Researcher: A loop proline stands out in this site on the ubiquitin-like domain of Xenopus laevis homocysteine-responsive endoplasmic reticulum-resident ubiquitin-like domain member 2 protein.

The target sequence is: VTLVIKAPNQKYDDQTINCFLDWTVEKLKSHLSKVYPSKPSAKDQRLVYSGKLLLDHLLLKDVLRKQDEYHMVHLVCASR

The starting antibody Fv is: VH: QVHLVQSGAEVKEPGSSVTVSCKASGGSLSKSGVSWVRQAPGQGLEWMGGIQPSYDIATSAQRFQGRVTFTADESTTTVYMDLSSLRSDDTAVYYCARVVMTIGSGELRLLSLYFDSWGQGTLVTVSS VL: EIVMTQSPATLSLSSGERATLSCRASRSINRLLAWYQQKPGQAPRLLIYDASKLATGFSARFAGSGSGTEFTLTISSLQSEDSAIYYCQQSLDFWTFTFGQGTKVEIK

Computed backbone of the complex, before any changes:
Amino acid sequence: VTLVIKAPNQKYDDQTINCFLDWTVEKLKSHLSKVYPSKPSAKDQRLVYSGKLLLDHLLLKDVLRKQDEYHMVHLVCASR
Amino acid sequence: QVHLVQSGAEVKEPGSSVTVSCKASGGSLSKSGVSWVRQAPGQGLEWMGGIQPSYDIATSAQRFQGRVTFTADESTTTVYMDLSSLRSDDTAVYYCARVVMTIGSGELRLLSLYFDSWGQGTLVTVSS
Amino acid sequence: EIVMTQSPATLSLSSGERATLSCRASRSINRLLAWYQQKPGQAPRLLIYDASKLATGFSARFAGSGSGTEFTLTISSLQSEDSAIYYCQQSLDFWTFTFGQGTKVEIK
């Protein structure tokens, strides 16, 4: 499945990533720590999808809306 | 209860820029975001963008992208909106508002964001 | 962009009547809706959040309801001080907000 990762700070363009529906949100955060331009630590990441804060233990298949062609996820990180 | 006080009315020439300030008293802005909403004469409310420094949030509505900038000075609890390349249809009252975010309980973690305190508004008039 | 459509544009009623204001979203927004009251010459004031929770300082005459795409604000017994424009606002997309165009409530 394909996600579009959007940062609410306008410092980075939207990032398209591929992931699997059997990943946990924790696994997704670990992947983003490696592939997202700012390399954000997984513990600092907050992911928001369709108005919901995604909890680490949830599976992507249980949180992503199946009817959507387009899965926009907002990546929010604590600022120093 | 937080009180937001905005800078005074401005009269501007087309092509110039304006800065509107929004100062908080009775609370801190470091834990809360500030959103900016404008209202042209006789018209409805239009969200422009906002800033929340603690979460590195600085965003604008697409129609203002490239023309609006938001900054914050935490030492003075003040947020600033800078709008450039002014034109006559930018004539409006500009409001700042504190953004509150609440998180639902249980496994449904809905994020509700709304504006619980508003500044008094700043009239910006762009001469034609 | 999520479009919020309010109806009617103007609601003109006698004091004591029940007012019903509608707000429709262009896609499902769950209960992530707020209502604001704005009187002439004043800033908007938060009235309802989370579709149905009443903000501090408003009478229980105001009630919000709905979820998904259709929402209602009800004023059970209209008073003169309720004459204002009412706006709905969605917050489904993180830190992206849109308002309805407003419903003006006036007393005959």
């Amino acid at each position: 499945v394909t996600l579009v990762i959007k940062a609410p700070n306008q410092k980075y363009d939207d990032q398209t990533i591929n992931c699997f529906l059997d990943w946990t949100v924790e696994k997704l955060k670990s992947h983003l720590s490696k592939v997202y331009p700012s390399k954000p630590s997984a513990k600092d990441q907050r992911l928001v999808y369709s108005g919901k804060l995604l909890l680490d233990h949830l599976l992507l298949k249980d949180v992503l809306r199946k009817q959507d062609e387009y899965h926009m996820v907002h990546l929010v990180c604590a600022s120093r | 209860q937080v009180h937001l006080v905005q800078s005074g009315a401005e009269v501007k020439e087309p092509g110039s820029s304006v800065t509107v300030s929004c100062k908080a008293s009775g609370g801190s802005l470091s834990k809360s975001g500030v959103s900016w909403v404008r209202q042209a004469p006789g018209q409805g409310l239009e969200w422009m963008g906002g800033i929340q420094p603690s979460y590195d949030i600085a965003t604008s509505a697409q129609r203002f992208q490239g023309r609006v900038t938001f900054t914050a000075d935490e030492s003075t609890t003040t947020v600033y909106m800078d709008l450039s390349s002014l034109r006559s249809d930018d004539t409006a009252v500009y409001y700042c508002a504190r953004v509150v975010m609440t998180i639902g309980s249980g496994e449904l973690r809905l994020l509700s964001l709304y504006f619980d305190s508003w500044g008094q508004g700043t009239l910006v008039t762009v001469s034609s | 962009e999520i479009v919020m459509t309010q109806s009617p544009a103007t609601l003109s009623l006698s004091s004591g009547e029940r007012a019903t204001l509608s707000c429709r979203a262009s896609r499902s927004i769950n209960r992530l809706l707020a209502w604001y009251q704005q009187k002439p010459g004043q800033a908007p004031r938060l009235l309802i959040y989370d579709a149905s929770k009443l903000a501090t300082g408003f009478s229980a005459r105001f009630a919000g309801s709905g979820s998904g795409t259709e929402f209602t604000l009800t004023i059970s017994s209209l008073q003169s001080e309720d004459s204002a424009i009412y706006y709905c606002q969605q917050s489904l997309d993180f830190w992206t907000f849109t308002f309805g165009q407003g419903t003006k409530v006036e007393i005959k």

How do they meet?

Modeller: The structures and the binding outcomes drawn from them are all computed, not measured. Numbering is sequential along each chain, with H: for heavy, L: for light and no prefix for the target.

That proline, Pro8, lies against H:Ile57 and shares a backbone hydrogen bond with H:Ala58. Other backbone bonds tie CDR-H2 to Ser79, CDR-H3 to Gly51 and Leu53, and CDR-L3 to Gly51.

Researcher: Does L:p.Phe94Gln in CDR-L3 strengthen or weaken the predicted complex?

Modeller: It weakens it greatly. L:Phe94 rests on Pro8, Val48, His74 and Val76, whereas the glutamine variant has no reliable placement. A polar amide is probably a poor substitute for a ring on this largely hydrophobic patch.

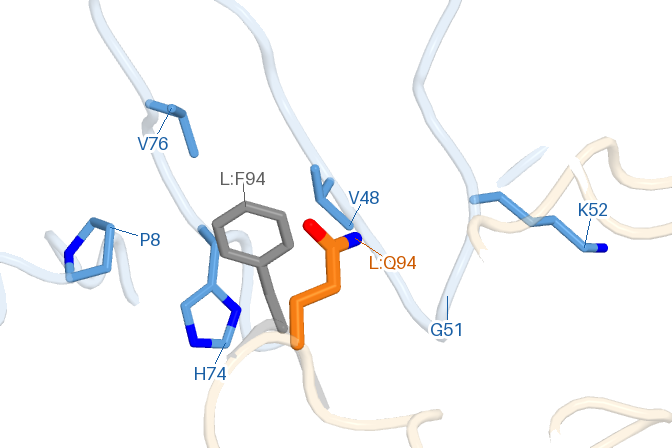
L:p.Phe94Gln is overlaid on the earlier pose, with the old side chain gray, the new one orange and target residues, including Pro8, Val48, His74 and Val76, blue. These views use one predicted model apiece and draw its polar contacts as dashes; the text counts only contacts that most of the models share.

Researcher: Does H:p.Tyr55Asp in CDR-H2 leave binding intact?

Modeller: No, it severely impairs predicted binding. The tyrosine sits against Val76, and with aspartate the model finds no convincing arrangement. The likely cost is replacing nonpolar cover with a short, charged group.

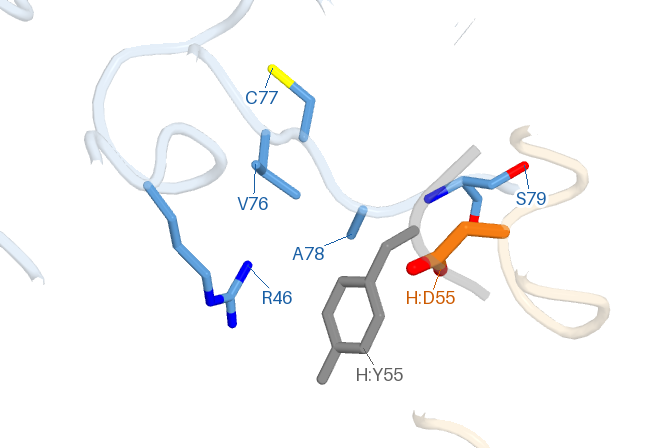
H:p.Tyr55Asp is superimposed on the earlier pose near target Arg46, Val76 and Ala78.

Researcher: What does the neighbouring H:p.Asp56Arg do to the strength of the complex?

Modeller: It weakens it sharply in the prediction. H:Asp56 hydrogen-bonds to Asn9 and forms a salt bridge with Lys11. Arginine would bring two positive charges together, which may be why this variant cannot be placed with confidence.

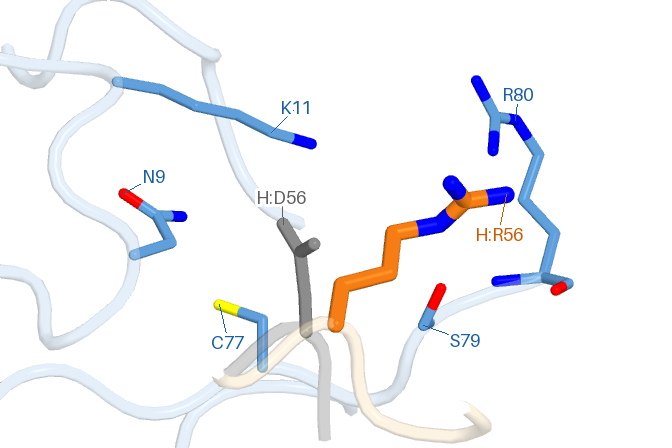
H:p.Asp56Arg is overlaid on the earlier pose beside target Asn9, Lys11 and Arg80.

Researcher: I'm tempted to drop H:p.Asp56Asn from the panel. Would that mean missing a better binder?

Modeller: No, drop it; predicted binding declines steeply, leaving no dependable pose. Asparagine keeps aspartate's size and can still hydrogen-bond, but it is neutral. Together with the arginine result, this suggests that the negative charge facing Lys11 matters.

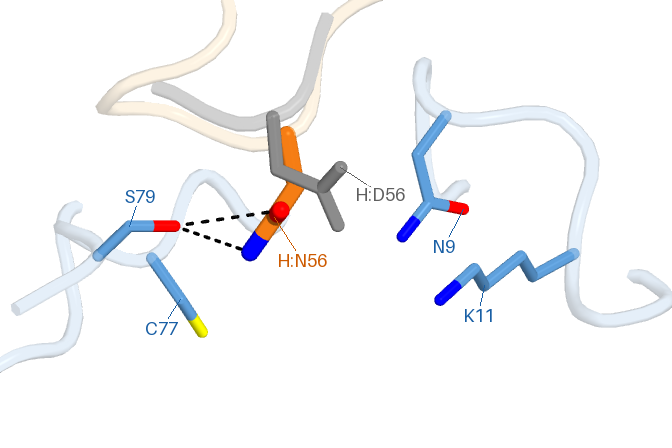
H:p.Asp56Asn is shown with target Asn9 and Lys11.

Researcher: Does the H:p.Pro53Asn variant still hold onto the target as well as before?

Modeller: No, its predicted hold is far poorer, and its placement is uncertain. H:Pro53 only grazes Ser79, so contacts explain little. Its rigid ring may shape CDR-H2 for the neighbouring residues.

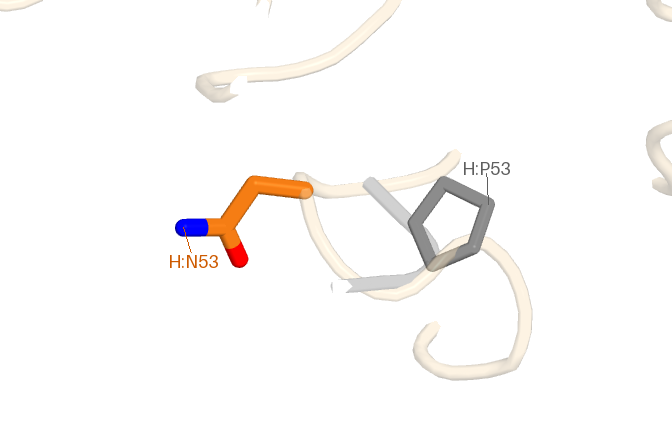
H:p.Pro53Asn is overlaid on the earlier pose, with no target residue close enough to draw.

Researcher: Do H:p.Ala58Pro and H:p.Arg109Leu together strengthen or weaken the complex?

Modeller: They greatly weaken the modelled complex, and no trustworthy pose emerges. Proline lacks an amide hydrogen and restricts the backbone, which could disrupt H:Ala58's bond to Pro8. In CDR-H3, H:Arg109 lies along Leu53 and Leu55 and bonds to the Leu53 backbone. Either change, or both, could be responsible.

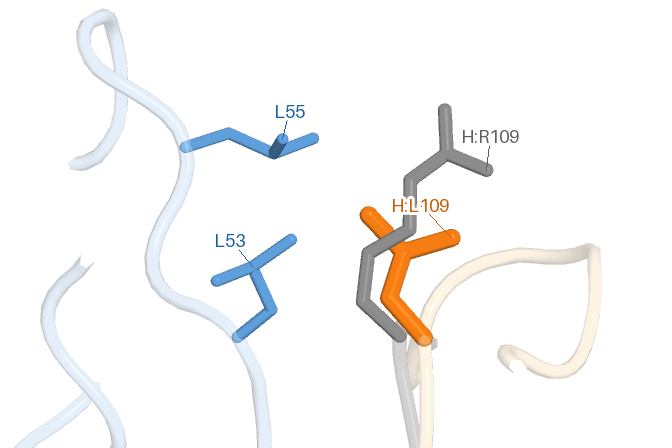
H:p.Arg109Leu appears beside target Leu53 and Leu55.

Researcher: Does H:p.Leu108His in CDR-H3 leave binding intact?

Modeller: Yes, and it improves predicted binding, so this becomes the working design. Leucine presses against Lys52, while histidine only brushes it. Less contact doesn't explain a gain, though a more polar side chain may suit the surroundings of a lysine.

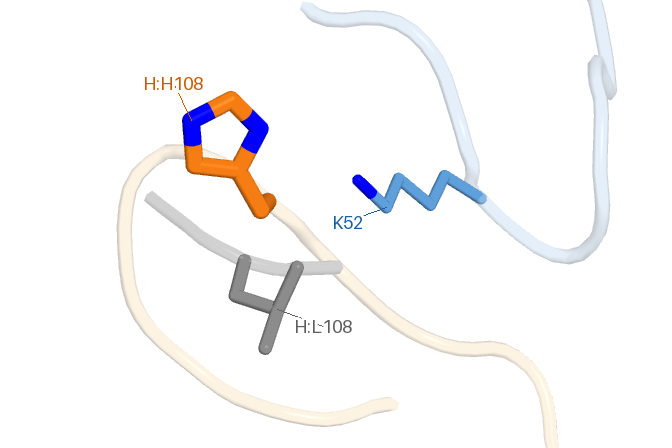
H:p.Leu108His is shown next to target Lys52.

Researcher: What do H:p.Asp56Asn and H:p.Leu111Thr together do to the strength of that complex?

Modeller: They weaken it drastically in the prediction, with no credible pose. Asparagine again removes the charge paired with Lys11, and threonine offers less hydrophobic surface where H:Leu111 meets Val48 and Leu53. Since the asparagine is damaging alone, the threonine's share is unknown.

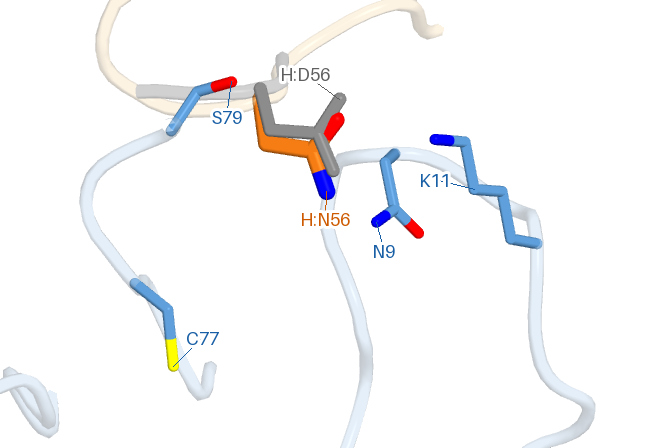
H:p.Asp56Asn is superimposed on the earlier pose near target Asn9 and Lys11.

Researcher: Would I miss a better binder by dropping the variant with H:p.Thr59Val and L:p.Leu32Val?

Modeller: No, drop it; computed binding declines. H:Thr59 touches and hydrogen-bonds to Gln10, whereas valine, lacking a hydroxyl, contacts Pro8 instead. In CDR-L1, L:Val32 loses leucine's faint touch on Gly51, and elsewhere H:Leu110 comes off Lys52. These losses may all contribute, and the two changes can't be separated.

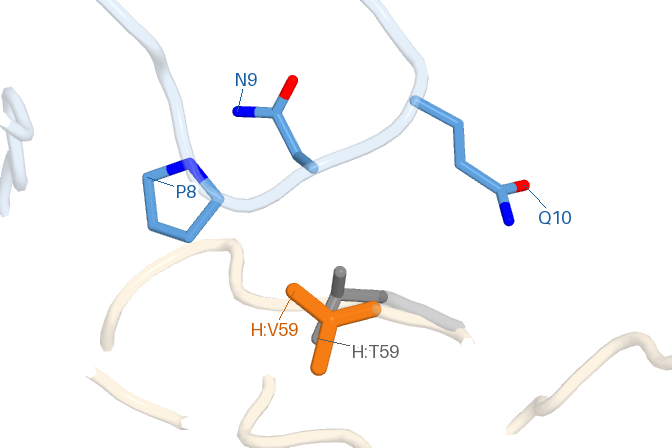
H:p.Thr59Val is drawn with target Pro8, Asn9 and Gln10.

Researcher: Does the variant with H:p.Ala58Asn and L:p.Leu92Phe hold on as well as the working design?

Modeller: Yes, and it is predicted to hold even better, so both carry forward. H:Asn58 keeps the backbone bond to Pro8. In CDR-L3, L:Phe92 still rests on Ser50 but lacks leucine's backbone bond to Gly51. A broad ring might cover these small residues well, but the contacts neither explain the gain nor assign it to one change.

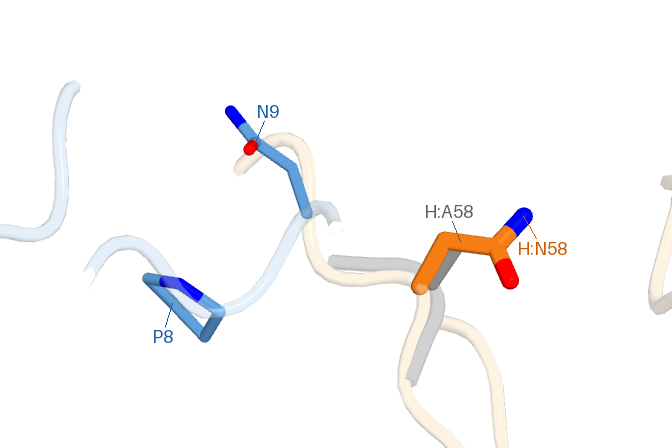
H:p.Ala58Asn appears alongside target Pro8 and Asn9.

Researcher: Does H:p.Gly106Asp in CDR-H3 strengthen or weaken the predicted complex?

Modeller: It does neither, and glycine stays. The glycine just skims Leu55, and aspartate finds no lasting partner, so there seems little to lose or gain.

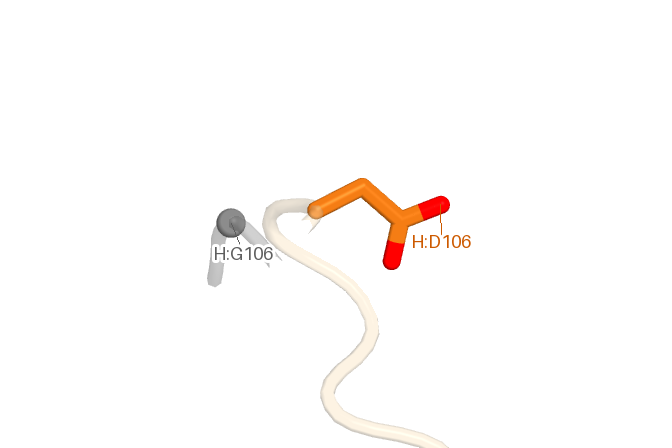
H:p.Gly106Asp is shown with no target residue near enough to draw.

Researcher: Does L:p.Thr96Ser in CDR-L3 leave binding intact?

Modeller: Yes, and predicted binding improves, so serine joins the working design. Neither residue contacts the target consistently. Removing a methyl group might help the loop carrying L:Phe92 and L:Phe94 settle, but that is conjecture.

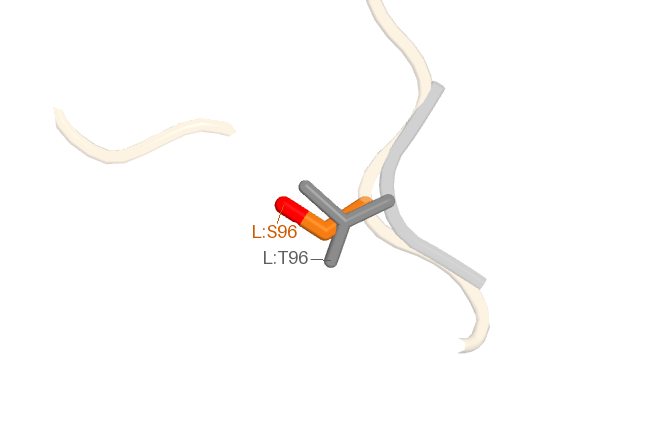
L:p.Thr96Ser is pictured with no target residue in drawing range.

Researcher: What do H:p.Met101Glu and H:p.Ile103Val, both in CDR-H3, do to the strength of the complex?

Modeller: They strengthen it in the model, and both are kept. Methionine has no steady partner, whereas H:Glu101 forms a salt bridge with Arg46. The smaller H:Val103 trades packing against Leu53 for light touches on Arg46 and Leu53.

Elsewhere, H:Glu107 now meets Leu58 and H:His108 settles against Lys52, while H:Asp56 loses a hydrogen bond to Asn9 and H:Leu111 leaves Leu53. The new charge pair is a plausible cause, though no variant isolates it.

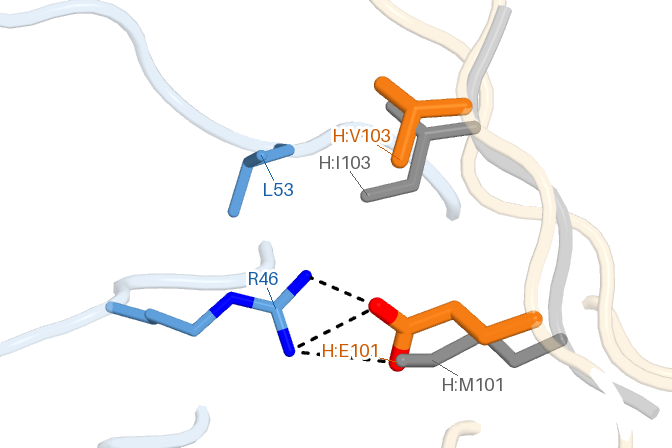
H:p.Met101Glu and H:p.Ile103Val are shown with target Arg46 and Leu53.

Researcher: I'm tempted to leave out H:p.Ser54Leu in CDR-H2. Would I miss a better binder?

Modeller: No, it is expected to bind about the same, so serine remains. Leucine preserves the backbone pairing with Ser79 and adds another backbone-mediated hydrogen bond to it. A main-chain contact probably depends little on the side chain.

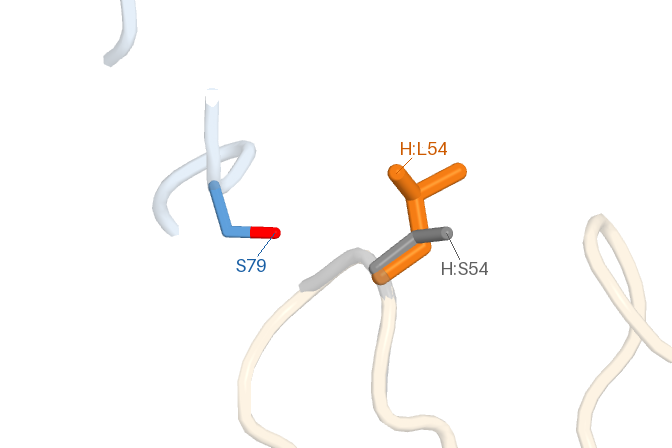
H:p.Ser54Leu is drawn beside target Ser79.

Researcher: Does the H:p.Ile57Phe variant still hold onto the target as well as before?

Modeller: No, it is predicted to hold less well. Both side chains lie against Pro8, but with phenylalanine here, L:Phe94 loses Pro8 and H:Asp56 loses its packing against Lys11, although H:Tyr55 gains Cys77. The bulkier ring appears to displace its neighbours.

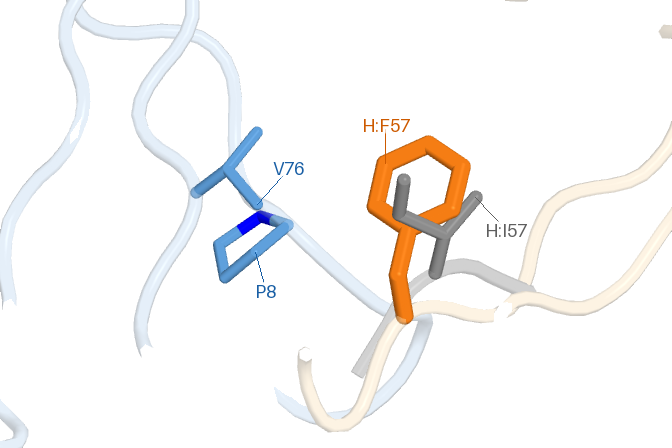
H:p.Ile57Phe appears with target Pro8 and Val76.

Researcher: Does L:p.Arg27His in CDR-L1 strengthen or weaken the complex?

Modeller: Neither, by the prediction, so arginine stays. L:Arg27 sits near the similarly charged Arg65, and histidine makes no persistent contact. Any repulsion between the two arginines is apparently minor.

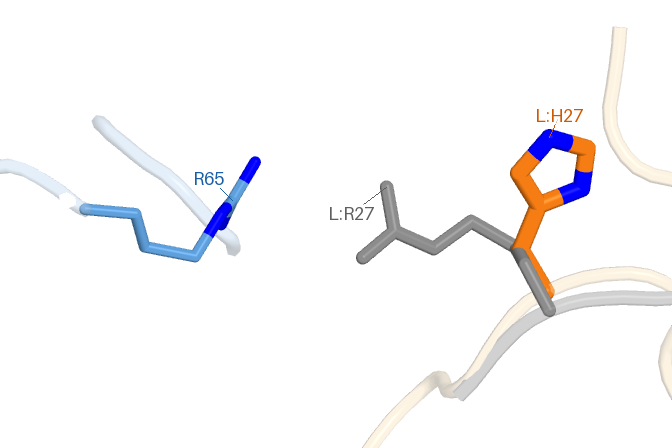
L:p.Arg27His is shown near target Arg65.

Researcher: Does H:p.Tyr55Leu leave binding intact?

Modeller: Yes, predicted binding is essentially untouched, and tyrosine is retained. In the working design it contacts Arg46, Val76 and Ala78, while leucine keeps only Val76. Given aspartate's poor showing in the starting design, nonpolar cover for Val76 seems to count more than the ring itself.

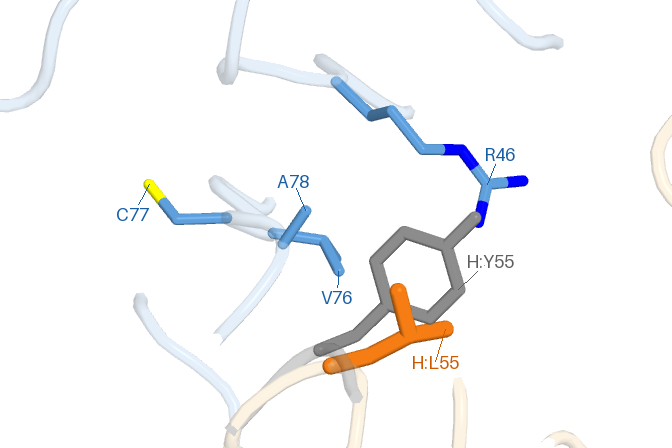
H:p.Tyr55Leu is drawn among target Arg46, Val76, Cys77 and Ala78.

Researcher: Which design comes out best overall?

Modeller: The one combining H:p.Ala58Asn, H:p.Met101Glu, H:p.Ile103Val, H:p.Leu108His, L:p.Leu92Phe and L:p.Thr96Ser. It is predicted to bind far better than the start, with a confidently modelled interface.

Its sequence is: VH: QVHLVQSGAEVKEPGSSVTVSCKASGGSLSKSGVSWVRQAPGQGLEWMGGIQPSYDINTSAQRFQGRVTFTADESTTTVYMDLSSLRSDDTAVYYCARVVETVGSGEHRLLSLYFDSWGQGTLVTVSS VL: EIVMTQSPATLSLSSGERATLSCRASRSINRLLAWYQQKPGQAPRLLIYDASKLATGFSARFAGSGSGTEFTLTISSLQSEDSAIYYCQQSFDFWSFTFGQGTKVEIK

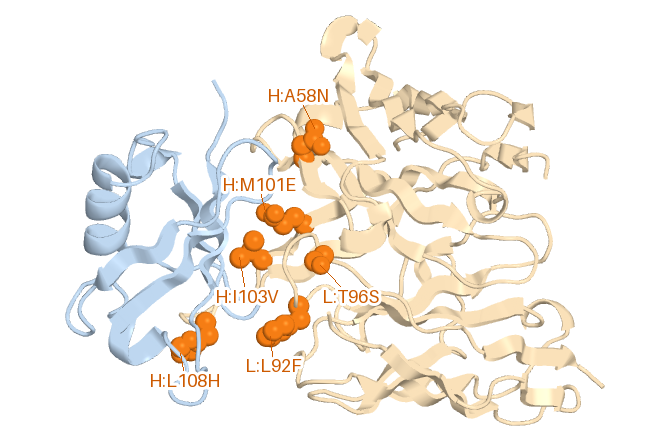
The final complex shows the target in pale blue and the binder in pale orange, with side chains that differ from the start as orange spheres.

Researcher: So what does this target want from a binder?

Modeller: The predictions favor hydrophobic cover for Pro8, Val48, His74 and Val76. That means the ring of L:Phe94, a moderately sized H:Ile57, and tyrosine or leucine at H:55, with H:Leu111 also meeting Val48. They favor acidic partners for two basic residues: H:Asp56 for Lys11 and, less certainly, H:Glu101 for Arg46. Backbone bonds from H:Ser54, H:Asn58, H:Arg109 and H:Leu111 complete the interface.

They also prefer H:Pro53, H:His108 and L:Ser96, for reasons the contacts leave open, while H:Asn58, L:Phe92, H:Glu101 and H:Val103 are supported only through paired changes. On this evidence, avoid polar replacements over the hydrophobic patch, removing or reversing the charge at H:56, extra bulk at H:57, and giving up the proline at H:53.